# Reading a minibinder interface on a WG repeat protein

The starting design is an 81-residue minibinder of two helices joined by a loop, directed at a WG repeat-containing protein from Bacteroidales.

Target: MTMQRYILALIALLAFGFAHGQQSKSRRKAKGPYPRDWVLVEKSGLYGFISNNGKEIIKPQYSKIYPFDDFQRGWAMVEKNGFIGFITTEGKEIIKPEYTKIYPFGELNRGWALVEISGKFGFISIEGKEVVKPEYDKIHPFGEQIKNLAMVEKDGLFGFISIDGKEVLKPQYQKVHPFGEFQKDWALVEKNGLLGFINGEGREIVKPQYSKINQFDEYQKGWALVQRDNYFGFINSEGKEIVKTQYTQIKPFDQVQRGWALVERDGLWGFISNDGKEVVKPKYERISLSDSSAFQKGKP

Starting binder: MSREEKRAALMLRFAMRTFVRVMRNLLLRIQARQVVRGKSADAPIDEDPEEIFERFLRLAREFEPRAQEEFEELLEEMERE

Both binder helices lie against the target's hydrophobic N-terminal helix. Binder helix 1 continues across the target's strands and loops around Y103 and E107, while helix 2 reaches a basic stretch near target K31.

Every structure and effect here is computed, and none is measured. Each step makes substitutions in the reference, the best binder so far.

## The target's N-terminal helix and nearby surfaces

Should I expect F19L+A32Y+L57I to boost binding? No, expect a decline. Binder F19 had rested against target M3, Y6, I7 and L10, A32 against target Y103 and L108, and L57 only grazed target A9. The variant has no reliable pose. Losing the ring at 19 or crowding position 32 could be responsible.

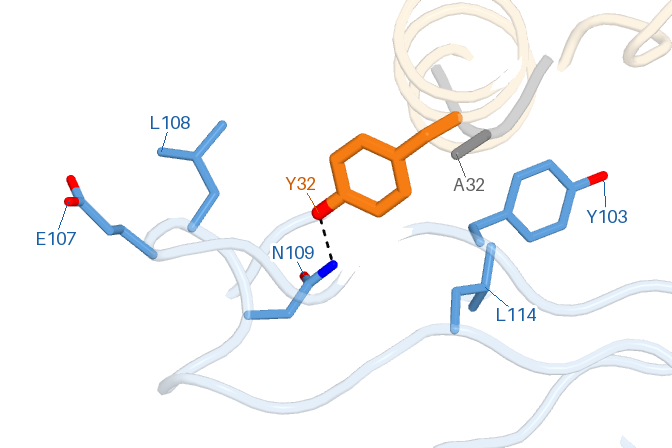
A32Y beside target Y103, L108 and L114, with the old side chain gray, the new one orange and target residues blue. Throughout, dashed lines are the polar contacts of just the one model drawn; the discussion ignores those that don't recur across predictions.

Does the F53Y+M78A variant enhance binding to the target? No, predicted binding is about the same, and the reference stays. Binder Y53 keeps the phenylalanine's contacts with target R5, Y6 and A9, so the added hydroxyl seems tolerated. Position 78 has no lasting contact either way.

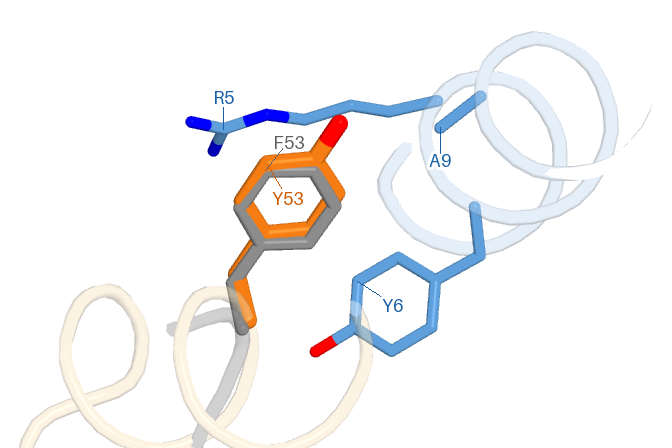
F53Y with target R5, Y6 and A9.

What happens to binding in the F56V+E70Y variant? It likely goes down, and no dependable pose emerges. Binder F56 had leaned on target Y6, while E70 had no steady partner. Losing the aromatic pairing is a plausible cause, though E70Y may contribute.

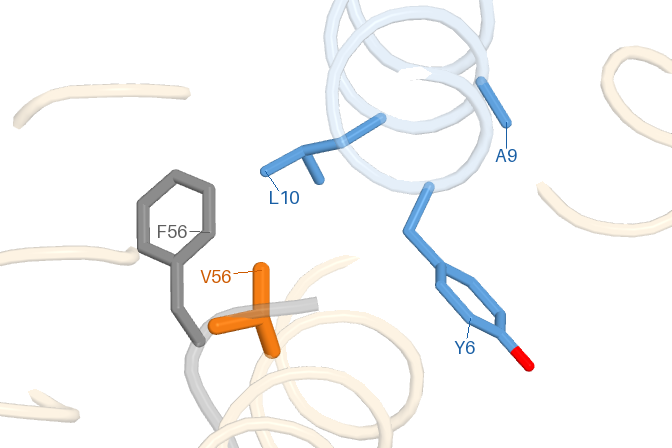
F56V near target Y6, A9 and L10.

How should F19Y+F56Y+Q68N affect complex formation? It is predicted to be disfavoured, with the binder's placement uncertain. Both phenylalanines facing the target's helix gain hydroxyls, and binder Q68, which touched target F18, is shortened. Burying a polar group may be costly, but no substitution is isolated.

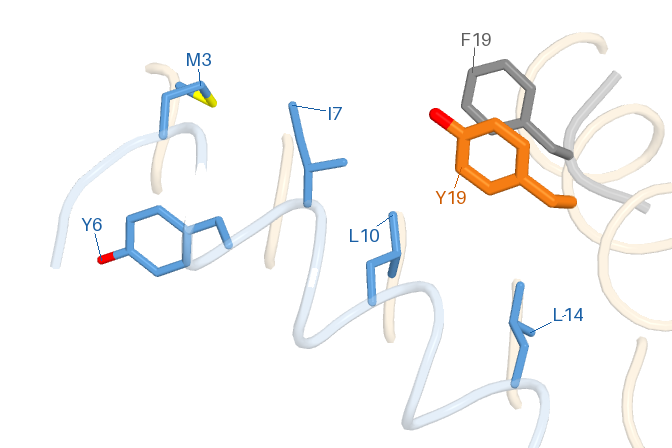
F19Y among target M3, Y6, I7 and L10.

Should I expect E69D to boost binding? No, expect little change, so the reference stands. The shorter acid trades contact with target S26 for A30, suggesting that this edge accommodates either length.

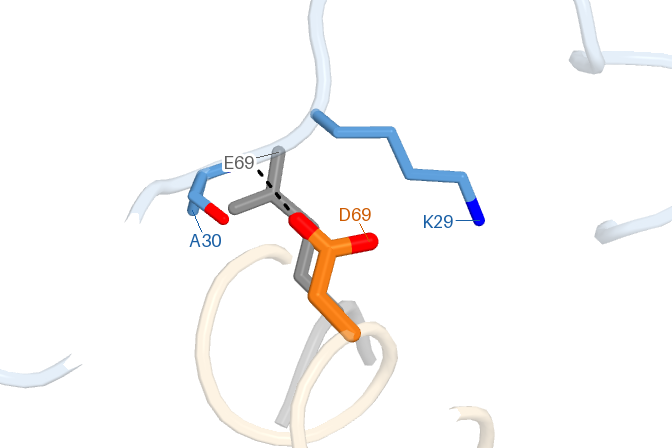
E69D near target K29 and A30, with the old binder laid onto the new pose.

Does the I52V+F56V+E70A variant enhance binding? No, it is predicted to reduce binding, and its pose is unresolved. Binder I52 only brushed target Y6, and E70 had no steady contact. Losing F56's ring against target Y6 is again a suspect, although position 70 also changes both times.

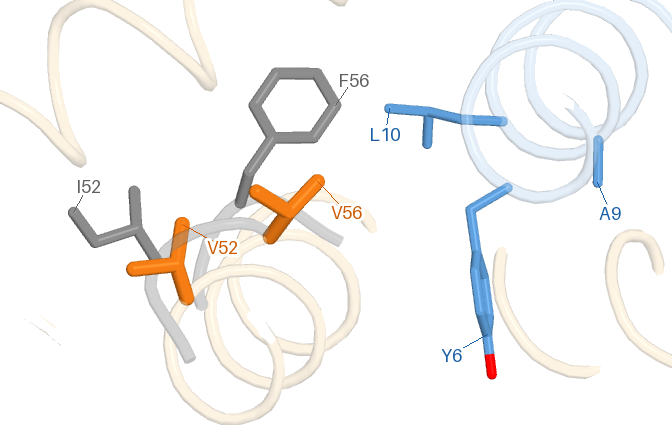
F56V and I52V near target Y6, A9 and L10.

## The end of binder helix 1 and the loop

What happens to binding in the L12A+V36A variant? It likely goes up, and this becomes the reference. Binder A36 keeps the valine's contact with target L108 and adds P141, while position 12 gives up a marginal touch on target I11. Smaller side chains may let the helix settle closer, but the credit cannot be divided.

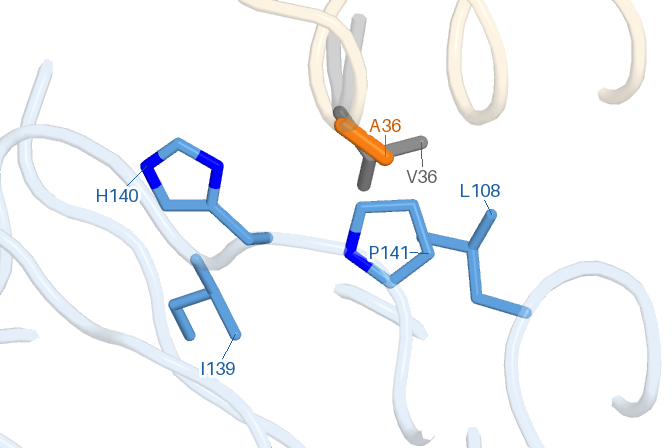
V36A with target L108, I139, H140 and P141.

How should A41H affect complex formation? It is predicted to be favoured, and H41 is carried forward. The alanine in the binder's loop scarcely reached target K101 and Y103, whereas histidine hydrogen-bonds to target Y103 and E116. Its longer reach and ring nitrogens, able to donate or accept hydrogen bonds, probably explain the gain.

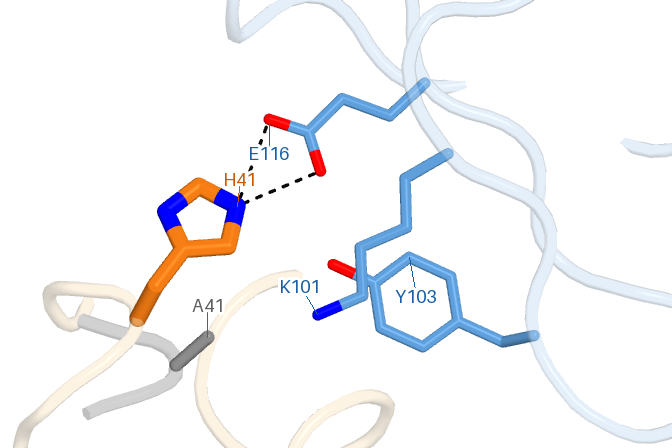
A41H with target K101, Y103 and E116.

Should I expect F19M+R37P to boost binding? No, expect a steep decline, with no trustworthy pose. Binder F19 loses the ring that lay against target M3, Y6 and I7. Binder R37 had touched target P141 and formed a salt bridge with E144. Proline removes that charge and may also distort the helix.

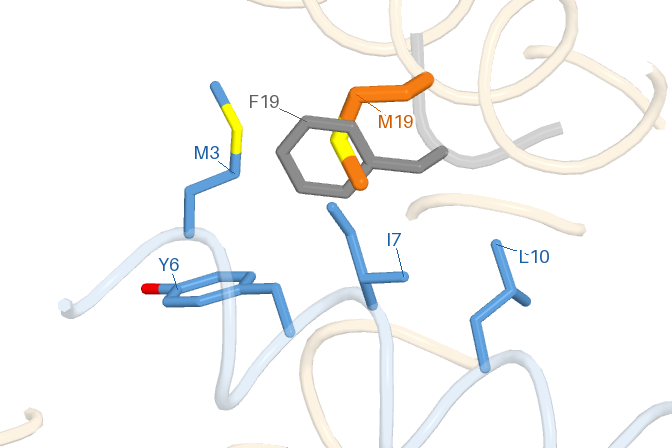
F19M near target M3, Y6, I7 and L10, with the variant laid onto the earlier design's pose.

## Along the faces of both binder helices

Does the F14V+A15M+R29A variant enhance binding? Yes, it is predicted to, and it becomes the reference. Binder M15 extends the alanine's contact with target I11 to L14 and F18. Binder V14 also meets target F18, where the phenylalanine had no steady partner. Binder A29 still touches target E107 but loses the arginine's salt bridge to it. Better hydrophobic coverage may outweigh that loss, though none is tested alone.

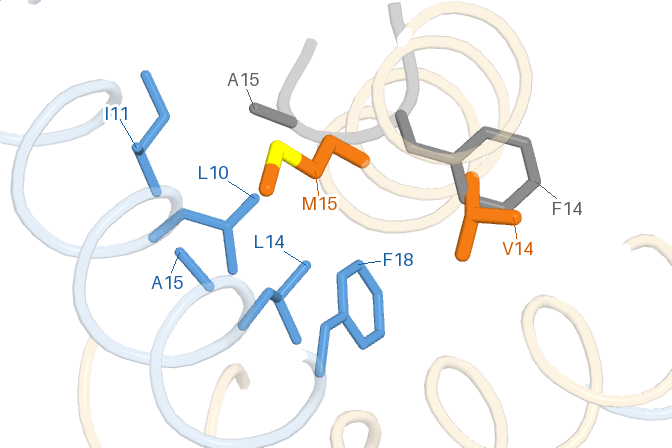
A15M and F14V with target I11, L14 and F18.

What happens to binding in the V35L+E69Y+R80D variant? It likely goes down. Binder L35 still meets target Y103 and F121, and D80 removes a like-charge approach to target K31. However, binder Y69 moves from target R28 to A30 and K31, giving up a salt bridge with R73. Binder A36 also loses a backbone hydrogen bond with target I139. Either loss could matter.

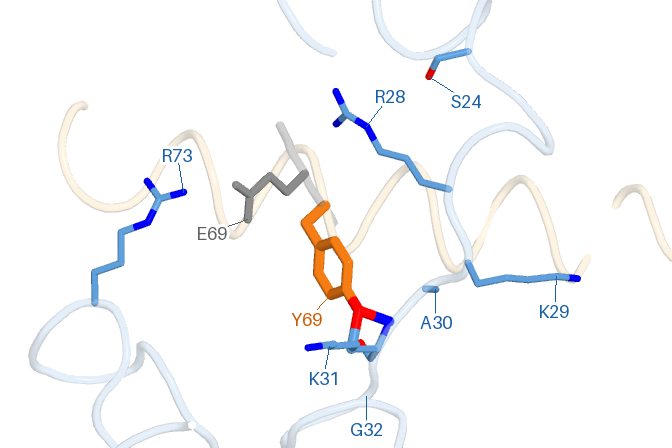
E69Y near target R28, A30, K31 and R73.

How should L28V affect complex formation? It is predicted to be strongly disfavoured. Binder V28 keeps the leucine's contact with target P104 and adds Y103, so local contacts do not explain the drop. Valine suits helices less well than leucine, which might contribute, and binder R21 and E77 lose polar links elsewhere.

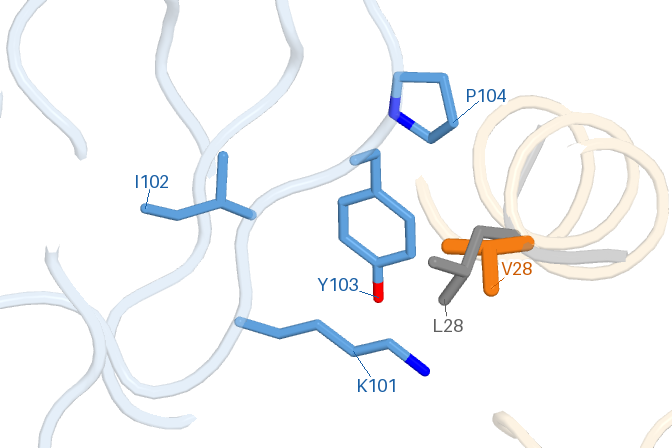
L28V beside target Y103 and P104.

## Target strands and charged loops

Should I expect V35I+R37N to boost binding? No, expect a large decline. Binder I35 retains target Y103 and F121, but N37 hardly reaches target P141 or E144 and lacks the salt bridge. As with V35L, binder A36 loses its backbone bond to target I139, hinting that extra bulk at 35 displaces the helix end.

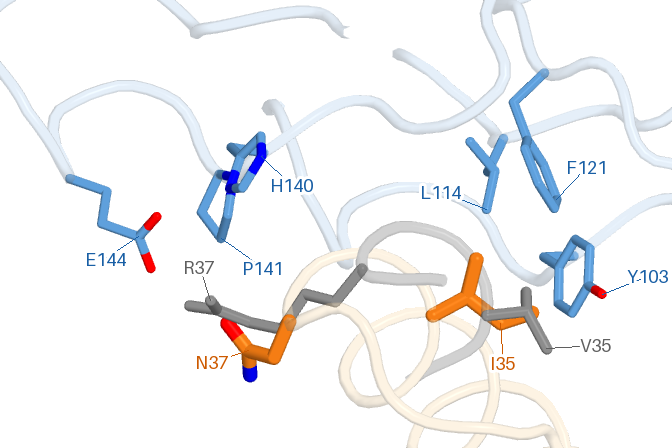
V35I and R37N with target Y103, F121, P141 and E144.

Does the R37N+E69K+F71I variant enhance binding? No, it is predicted to reduce binding sharply. Binder N37 leaves target P141 and E144 for K138. Binder K69 loses target R28 and R73, as suits a charge reversal, and I71 no longer reaches target F18. The pose shifts, drawing binder F19 away from target M3, Y6 and I7, so blame cannot be assigned to one substitution.

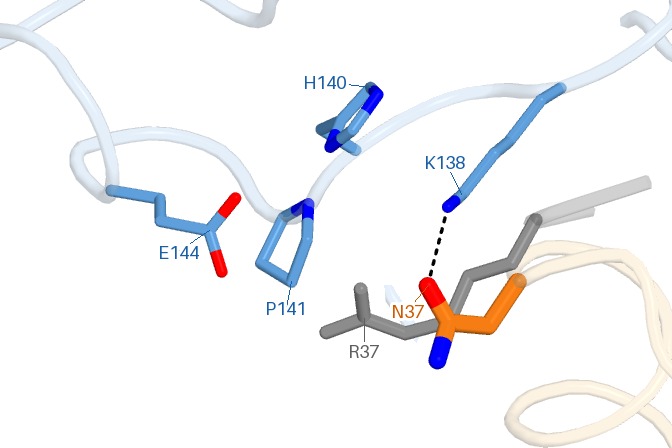
R37N near target K138, P141 and E144.

What happens to binding in the R33K+R55T+E73Q variant? It likely goes down. Binder K33 exchanges contact with target L108 for a salt bridge to E107, while T55 loses its own bridge there. Binder Q73 keeps target K31 but loses R28. Removing charges that complement the target may cost more than the new pairings return.

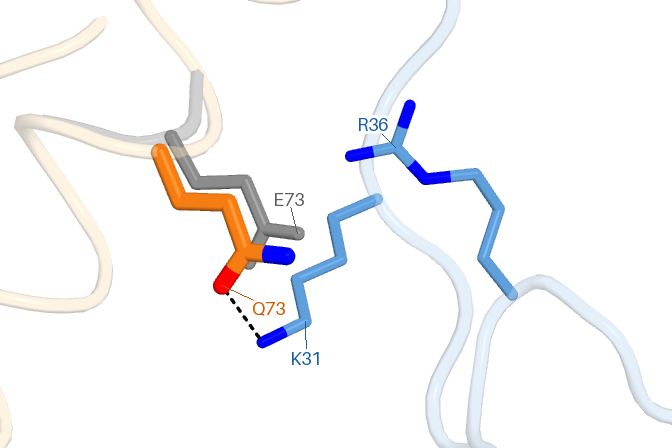
E73Q near target K31 and R36, with the old binder laid onto the new pose.

## What the target wants from a binder

The best design carries L12A+F14V+A15M+R29A+V36A+A41H. Its modelled interface is confident, and it is predicted to bind far better than the start.

Final binder: MSREEKRAALMARVMMRTFVRVMRNLLLAIQARQVARGKSHDAPIDEDPEEIFERFLRLAREFEPRAQEEFEELLEEMERE

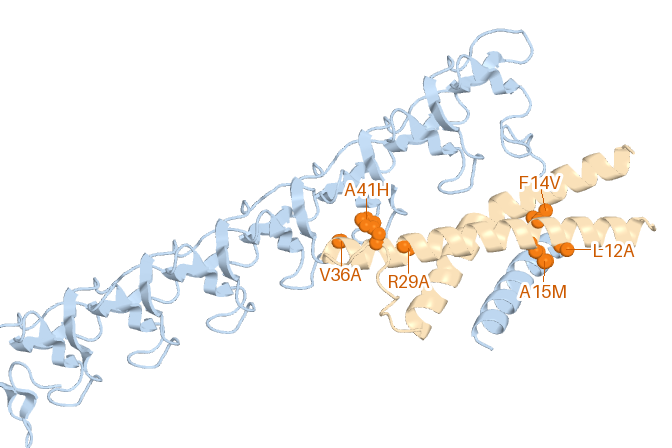
The final complex, with the target pale blue, the binder pale orange and side chains that differ from the start as orange spheres.

The predictions favour hydrophobic cover for the target's N-terminal helix: binder V14, M15 and F71 near target F18, and F19, F56 and an aromatic at 53 near target Y6. Against the target's strands and loops, they favour binder L28, a compact V35 and A36, and H41 to hydrogen-bond with target Y103 and E116. Complementary charges line the edges: binder R21, R37 and R55 face target D70, E144 and E107, while acids at 69, 73 and 77 face the target's basic loops.

The predictions argue most directly against valine at binder position 28. They also discourage replacing F19, F56 or R37, enlarging V35, or removing the acid at 69, although those warnings rest on combined substitutions.